# Mutating an antibody Fv against a charged site on a pinworm protein

A surface crowded with charges poses a difficult chemical problem: each charged group that a binder covers gives up water and needs a suitable partner in return. The site considered here belongs to an ANK_REP_REGION domain-containing protein from Enterobius vermicularis, and the sequence may represent only one domain. Its helices and loops present many lysines and arginines, interspersed with acidic, aromatic and aliphatic residues.

Target sequence: MDFPYIKQLCELSKKGDLESIRRLLDKHRKDFDEGQIKEAMERALFVASEFGHLEIVQFFVNYGVNVTIRDGDGVNN

Starting Fv: VH: QVQLQESGAEVMKPGASVKISCKATGYNITDYDTEWVKQRPGHGLEWIGEISPRLGAAYYNEKFKGKATFTADTSSNTAYMQLSSLTSEDSAVYYCARGYGGFDYWGQGTTLTVSS VL: DIELTQSPATLSVTPGDSVSLSCRASQSVDSILHWYQQKSHESPRLLIKYASQLESGIPSRFSGSGSGTDFTLSINSVETEDFGMYFCQQENVDLTTFGGGTKLEIK

Predicted starting complex, target first:
Amino acid sequence: MDFPYIKQLCELSKKGDLESIRRLLDKHRKDFDEGQIKEAMERALFVASEFGHLEIVQFFVNYGVNVTIRDGDGVNN
Amino acid sequence: QVQLQESGAEVMKPGASVKISCKATGYNITDYDTEWVKQRPGHGLEWIGEISPRLGAAYYNEKFKGKATFTADTSSNTAYMQLSSLTSEDSAVYYCARGYGGFDYWGQGTTLTVSS
Amino acid sequence: DIELTQSPATLSVTPGDSVSLSCRASQSVDSILHWYQQKSHESPRLLIKYASQLESGIPSRFSGSGSGTDFTLSINSVETEDFGMYFCQQENVDLTTFGGGTKLEIK
Repeated sequence: MDFPYIKQLCELSKKGDLESIRRLLDKHRKDFDEGQIKEAMERALFVASEFGHLEIVQFFVNYGVNVTIRDGDGVNN
Repeated sequence: QVQLQESGAEVMKPGASVKISCKATGYNITDYDTEWVKQRPGHGLEWIGEISPRLGAAYYNEKFKGKATFTADTSSNTAYMQLSSLTSEDSAVYYCARGYGGFDYWGQGTTLTVSS
Repeated sequence: DIELTQSPATLSVTPGDSVSLSCRASQSVDSILHWYQQKSHESPRLLIKYASQLESGIPSRFSGSGSGTDFTLSINSVETEDFGMYFCQQENVDLTTFGGGTKLEIK
């Protein structure tokens, strides 16, 4: 199942709205563990990169997001 | 025990300002958002906004920009909401609440009556 | 601008009945939807977080379901203390929004 706010996080990353991203992640921080949050940020990072929002990409990278792309031969399986 | 204690009921004249307090016990207000909610008879719950100490910011429902202002005093562990330029439309019960993913603790409510 | 529409506006039941209350969002809020109870002359009380997570101390006759735009609060075998107002709240889109409420009243 998708992480509970992944669609909104991706939409904000597409729009380049870093302040709303910060608020969304902070608002729900105590109800989800850091691993779940990092997974959601990894998915949103590709969106921010696709739409050219460098500040958002840097924010996700500074948070320690793993940018490893899962390939089709199951390296991460 | 987590508890939010609001200031007592207020009767105010149109055009005045009022400051409602929300004293927290059982937690540090710098660790959570403090939420403010308006409830008029027949109108349900209406979110006014929040102060977020972790982000150093306040966020307002567009309807209340210019009407409500949030502050917090960490030394007294108390959040405040000021309502300005009062009208009869501001007569309501005002709640503070603790927020971090839902509003899990609420104050008892402050009744504000604005009358000429 | 996001709207939450709760239905029915009023639900009249006899203690022991099982009921479902609806909350519909004008656009997807993922699963970031919470349910509150407010009894007469009391502050609201958080019942359910994130569509389906029962808050500590809430009786298990309460449950929640849904995601996206359609959400349901269910009360299995309504008790006399359950009468009051029920509100849904989203915290995902455009900060936060409450629904208009459903009044649960005795028949």

All structures and binding outcomes here are computed predictions, not measurements. Binder residues carry the prefix HC (heavy chain) or LC (light chain), and residues without a prefix belong to the target. Numbering runs sequentially along each chain. Each candidate is built on and compared with the best design so far, called the working design.

## HC D31E

The predicted interaction with the target is essentially unaffected by HC D31E. This CDR-H1 residue makes a backbone hydrogen bond to R29, which survives the longer side chain, as is reasonable for a main-chain contact. HC Y100 also gains packing against R29, without evident benefit. The mutation is not retained.

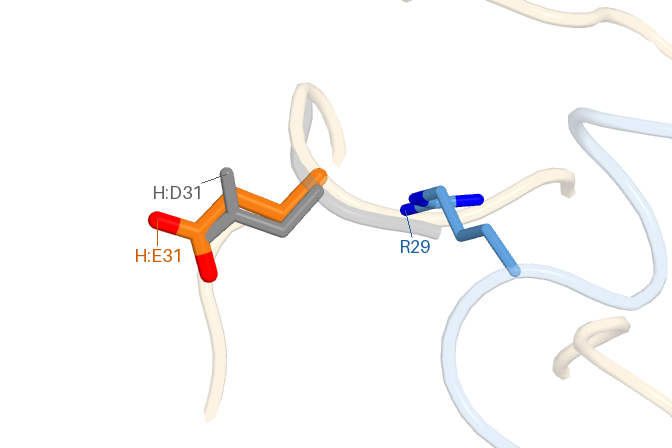
HC D31E beside target R29, with the old side chain in gray, the new one in orange and the target in blue. Dashes in these pictures mark polar contacts in a single prediction; the text counts only contacts that most of the models share.

## HC Y32E

When introduced into this binder, HC Y32E improves predicted binding. The tyrosine in CDR-H1 rests against K30, whereas glutamate forms salt bridges with both R29 and K30. A carboxylate probably suits this basic loop because it complements charges that a neutral ring cannot offset. The mutation enters the working design.

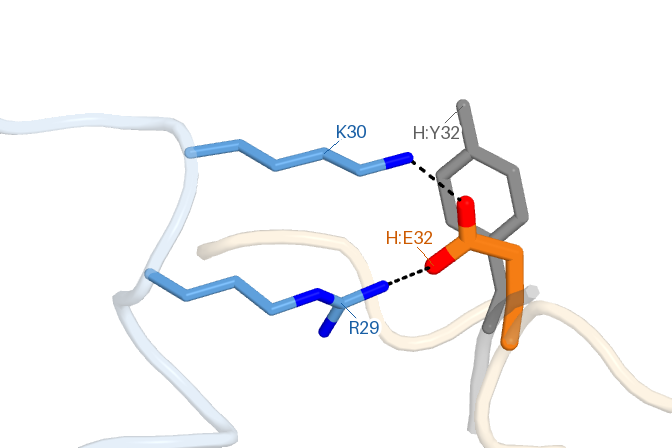
HC Y32E with target R29 and K30.

## LC N92Y

For LC N92Y, the predicted outcome is a loss of affinity. Both residues at this CDR-L3 position pack against Q8 and make a backbone hydrogen bond to it. The differences lie elsewhere: LC Y50 gains contact with Y5, and LC D94 with S20 and R23, but LC D30 loses its packing on P4, Y5 and K7. The larger ring may disturb the seating of CDR-L1. The candidate is set aside.

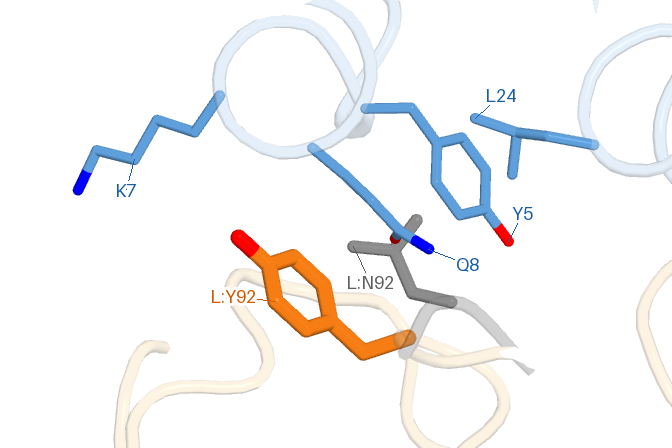
LC N92Y with target Y5, K7, Q8 and L24.

## HC Y100F/LC N92S

The modelled interaction suffers with HC Y100F/LC N92S. Phenylalanine in CDR-H3 preserves the packing on K30, but serine scarcely reaches Q8. LC V93 picks up contacts with Q8 and L12, while LC E91 loses its backbone hydrogen bond to H28 and LC L95 leaves R23. A rearranged CDR-L3 is a plausible cause, although the two effects cannot be separated. Neither mutation is kept.

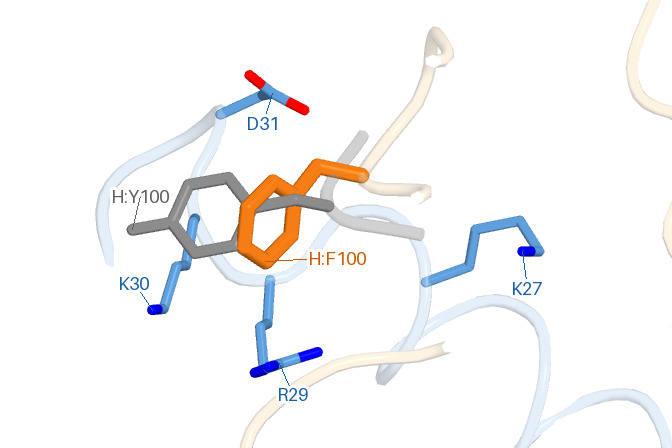
HC Y100F with target K27, R29, K30 and D31.

## HC Y59L/HC G101L

Introducing HC Y59L/HC G101L severely impairs predicted binding. In the working design, HC Y59 of CDR-H2 hydrogen-bonds to E19 and packs against E19 and R23, while HC G101 of CDR-H3 lies at the fringe of K27, H28 and D31. The candidate cannot be placed reliably on the target. Loss of the hydroxyl, crowding at the former glycine, or both could be responsible, and both mutations are discarded.

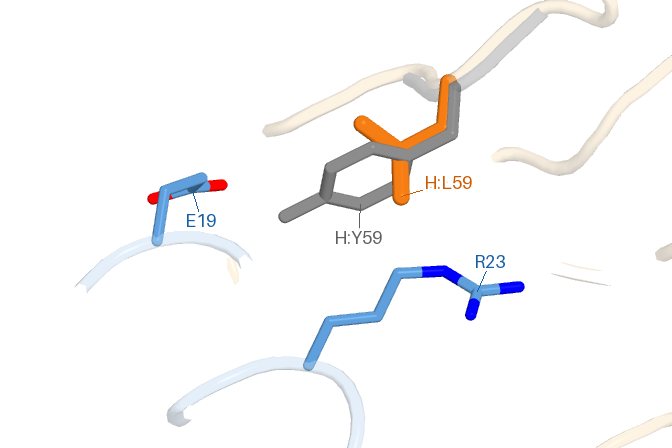
HC Y59L with target E19 and R23, the variant superimposed on the earlier design's pose.

## LC D30R

A large loss of affinity is predicted for LC D30R. The aspartate in CDR-L1 lies against P4, Y5 and K7 and hydrogen-bonds to the backbone of Q8. With arginine, no dependable binding arrangement emerges. A long, positive side chain is probably a poor match beside K7, and it cannot accept a hydrogen bond as aspartate does. The aspartate stays.

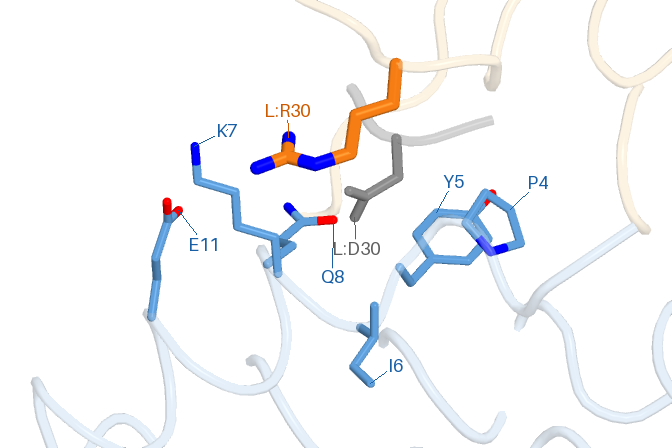
LC D30R with target P4, Y5, I6, K7, Q8 and E11.

## HC Y100I

The HC Y100I variant is expected to interact with the target about as well as the working design. Isoleucine packs against R29 as well as K30, and HC G99 gains a backbone hydrogen bond to K27, while HC Y59 loses its packing on E19. The aromatic ring thus appears dispensable, but the mutation is not carried forward.

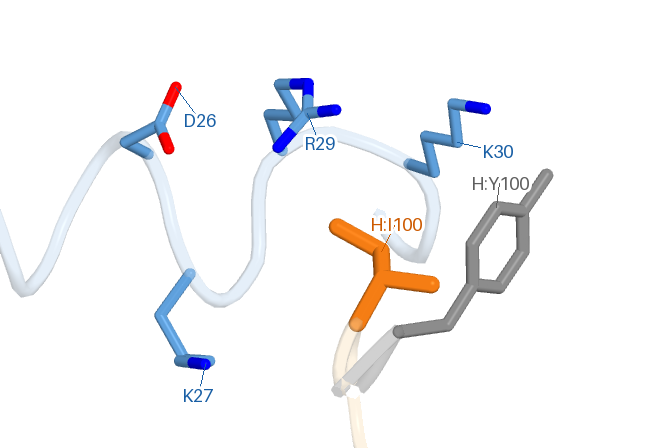
HC Y100I with target D26, K27, R29 and K30.

## HC L55Y

In this binder, HC L55Y sharply weakens predicted binding. The CDR-H2 leucine sits against R22, R23 and D26 on a target helix, where it can cover the nonpolar parts of their side chains. The tyrosine variant has no well-defined position on the target, so the suggestion that its ring is too large remains an inference. Leucine is retained.

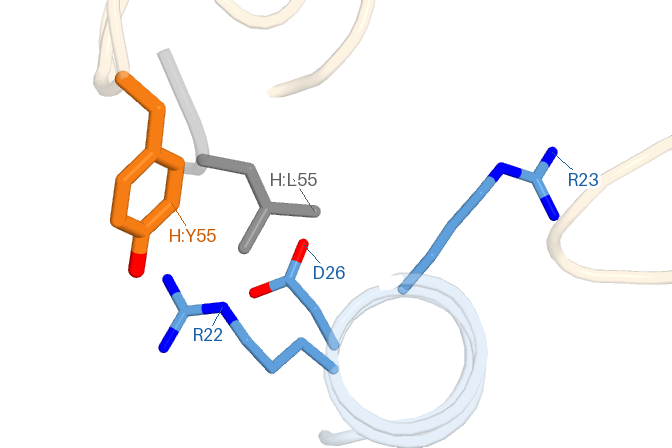
HC L55Y with target R22, R23 and D26, the variant overlaid on the earlier design's pose.

## HC G99Y/LC N92T

For HC G99Y/LC N92T, the prediction is a gain of affinity. The CDR-H3 glycine only grazes K27, whereas tyrosine packs against K27 and H28 and hydrogen-bonds to Y5 and H28. Threonine keeps the packing on Q8 without the backbone hydrogen bond.

The binder also shifts on the target. HC G101 gains a backbone hydrogen bond to D31, LC D30 a salt bridge with K7, and LC Y50 packing on P4. In exchange, the salt bridges from HC E32 to R29 and from HC D33 to K27 disappear. Filling space with a ring that can hydrogen-bond is an attractive explanation, but neither mutation is tested alone. Both join the working design.

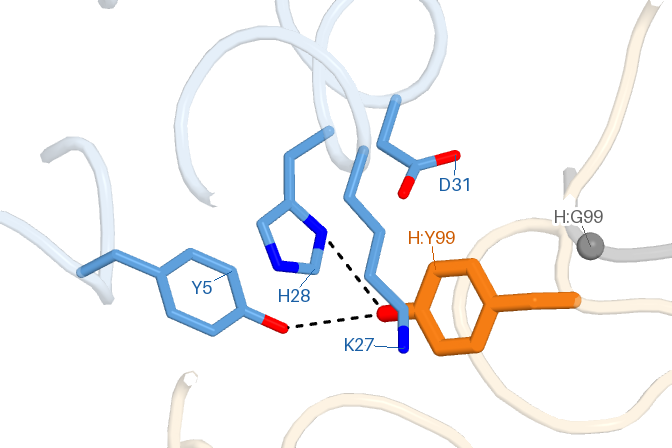
HC G99Y with target Y5, K27, H28 and D31.

## HC Y100P

The computed interaction changes little with HC Y100P. Proline gives up the packing on K30 and only brushes D31, which suggests that the tyrosine's contact contributes little. The working design is unchanged.

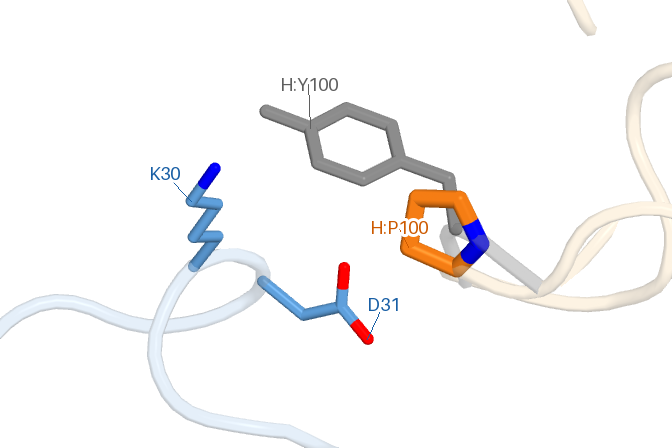
HC Y100P with target K30 and D31.

## HC L55I

Introducing HC L55I has no appreciable effect on predicted binding. Isoleucine packs against R23 and D26 just as leucine does. Together with the tyrosine result, this suggests that the position suits a medium-sized aliphatic group, with some freedom in branching. Leucine remains.

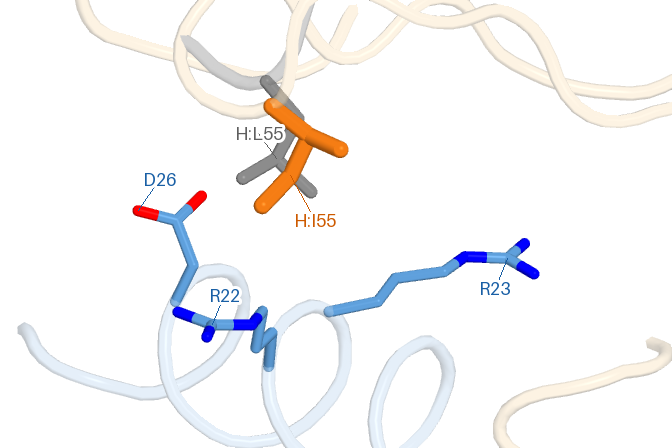
HC L55I with target R22, R23 and D26.

## LC Y50P

Affinity is predicted to fall with LC Y50P. The CDR-L2 tyrosine covers M1, P4, Y5 and F32, a comparatively nonpolar patch, and hydrogen-bonds to Y5. Proline makes only marginal contact with Y5. HC Y99 also loses its hydrogen bond to H28 and LC V93 its packing on L24, although HC D33 regains its salt bridge with K27. Proline probably lacks the reach to cover this patch, and it is not adopted.

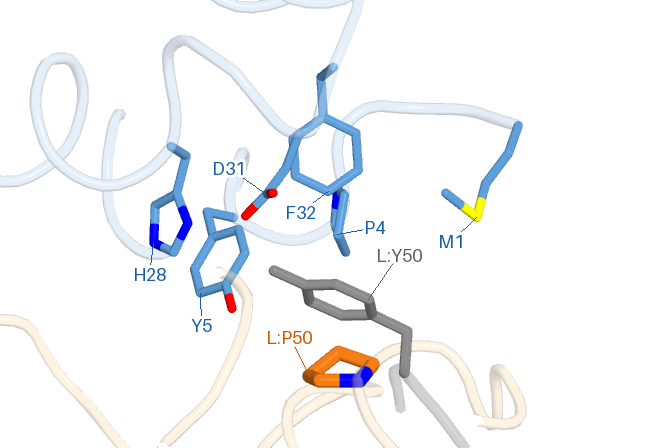
LC Y50P with target M1, P4, Y5, H28, D31 and F32.

## HC Y100L

The predicted interaction benefits from HC Y100L. Leucine packs against K30, as tyrosine does. An aliphatic group can lie along a lysine's methylene chain, but isoleucine does so without benefit in an earlier working design, so the contacts do not explain the gain. The mutation is carried forward.

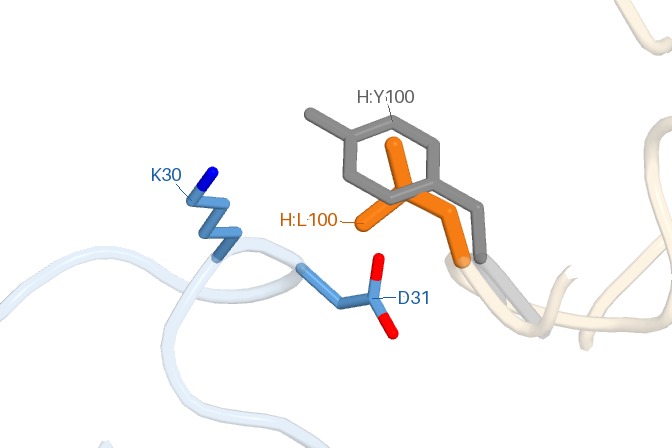
HC Y100L with target K30 and D31.

## HC R54F/LC I32V

When introduced together, HC R54F/LC I32V greatly impair predicted binding. The CDR-H2 arginine packs against D26 and R29 and forms a salt bridge with D26, despite the nearby positive charge of R29. Phenylalanine holds no stable contact, and HC D31 loses its backbone hydrogen bond to R29. Valine in CDR-L1 preserves the isoleucine's packing on P4 and Y5. The contacts point toward the heavy-chain mutation without isolating it, and both are dropped.

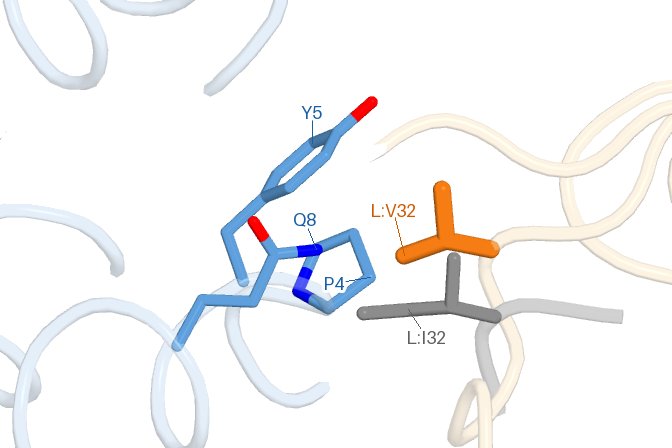
LC I32V with target P4, Y5 and Q8.

## HC R54Y

For HC R54Y, the expected outcome is lower affinity. Tyrosine still packs against D26 but cannot form the salt bridge, and it leaves R29. The backbone hydrogen bond from HC D31 to R29 is again lost, as is the packing of HC L100 on K30. Pairing arginine with D26 may therefore help hold the adjoining target loop against the binder. Arginine is kept.

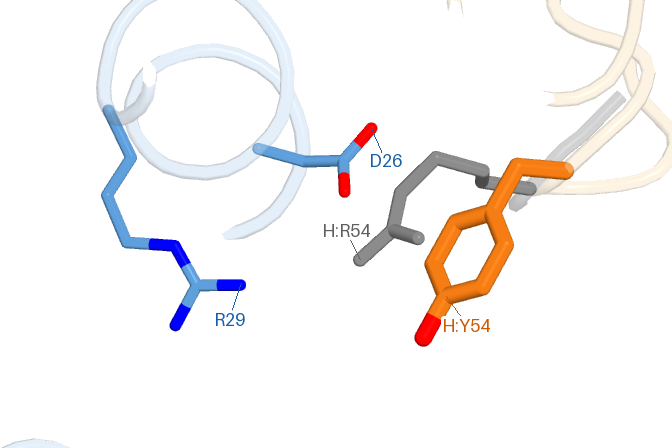
HC R54Y with target D26 and R29.

## HC E32Y/HC Y99D

The modelled interaction suffers heavily with HC E32Y/HC Y99D. Restoring tyrosine in CDR-H1 reduces the salt bridge with K30 to a hydrogen bond. Aspartate in CDR-H3 pairs with K27 but forfeits the ring's packing and its hydrogen bonds to Y5 and H28. HC G101 loses its bond to D31, and LC E91 its packing on Y5. Further salt bridges, from HC D33 to K27 and LC K49 to D31, do not compensate, so added charge pairs appear insufficient in themselves. Either mutation may contribute, and neither is retained.

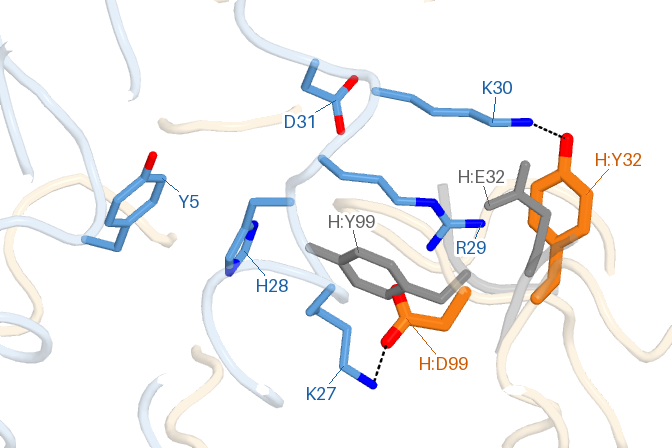
HC Y99D and HC E32Y with target Y5, K27, H28, R29, K30 and D31.

## HC Y99N/LC T92Y

Introducing HC Y99N/LC T92Y markedly weakens predicted binding. Asparagine touches K27 but loses the contacts with Y5 and H28. The new light-chain tyrosine packs on Q8 and restores the backbone hydrogen bond, yet LC D30 loses its salt bridge with K7, echoing the disturbance seen with LC N92Y. LC Y50 trades its packing on P4 and hydrogen bond to Y5 for contacts with H28. Both mutations plausibly share the cost, and the candidate is set aside.

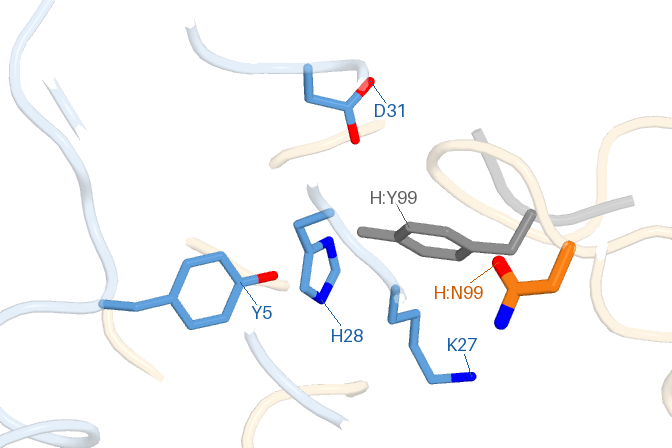
HC Y99N with target Y5, K27, H28 and D31.

## HC Y59D

The predicted outcome for HC Y59D is a large loss of affinity. Tyrosine hydrogen-bonds to E19 and packs against R23, whereas aspartate offers only a salt bridge with R23. HC E50 loses its own salt bridge with that arginine, and LC T92 its packing on Q8. The new carboxylate may simply compete for R23 while bringing negative charge toward E19. Tyrosine stays.

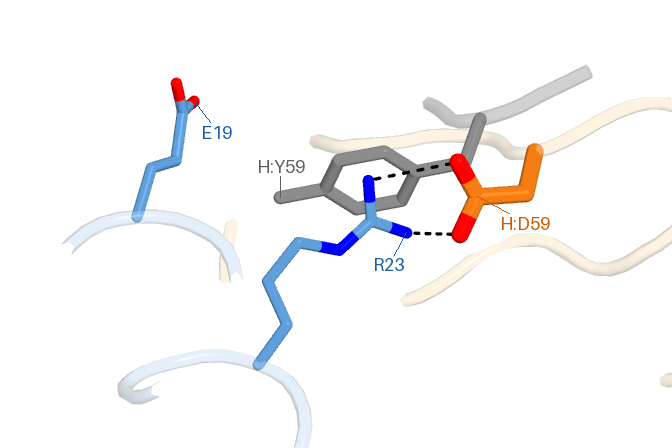
HC Y59D with target E19 and R23.

## The resulting design

The best design carries HC Y32E/HC G99Y/HC Y100L/LC N92T. It is predicted to bind far better than the starting Fv, with moderate confidence in the modelled interface.

Final Fv: VH: QVQLQESGAEVMKPGASVKISCKATGYNITDEDTEWVKQRPGHGLEWIGEISPRLGAAYYNEKFKGKATFTADTSSNTAYMQLSSLTSEDSAVYYCARYLGGFDYWGQGTTLTVSS VL: DIELTQSPATLSVTPGDSVSLSCRASQSVDSILHWYQQKSHESPRLLIKYASQLESGIPSRFSGSGSGTDFTLSINSVETEDFGMYFCQQETVDLTTFGGGTKLEIK

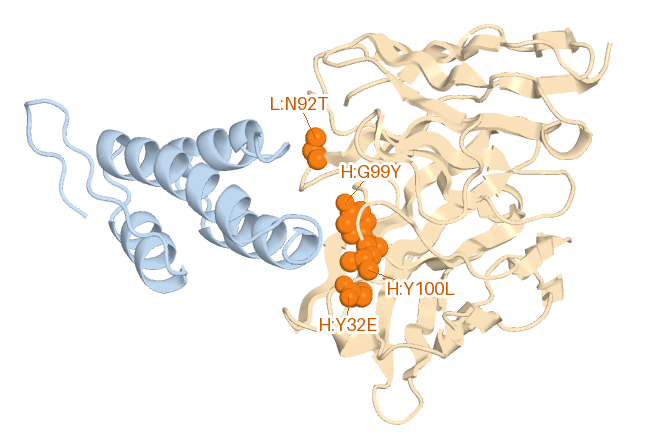
The final complex, with the target in pale blue, the binder in pale orange and side chains that differ from the start as orange spheres.

## What the predictions favor at this site

The predictions favor acidic residues placed against particular basic groups: HC E32 at K30 and LC D30 at K7. HC E35 and HC E50 also pair with K27, and HC E50 with R23, though neither is varied here. The acidic D26 is best served by HC R54.

Tyrosines appear to carry the regions that need both packing and hydrogen bonding: HC Y59 across E19 and R23, LC Y50 over P4, Y5 and F32, and HC Y99 among Y5, K27 and H28, the last supported only by paired mutations. Aliphatic side chains suit HC 55, where leucine and isoleucine are comparable, and HC 100, a tolerant position where leucine fares best. Threonine at LC 92 and glycine at HC 101 belong to the favored design, but their separate contributions are unknown.

The predictions argue against arginine at LC 30, aromatic replacements for HC R54, tyrosine at HC 55 or LC 92, and proline at LC 50. They also discourage trading a well-placed tyrosine for aspartate, even where doing so creates a new salt bridge.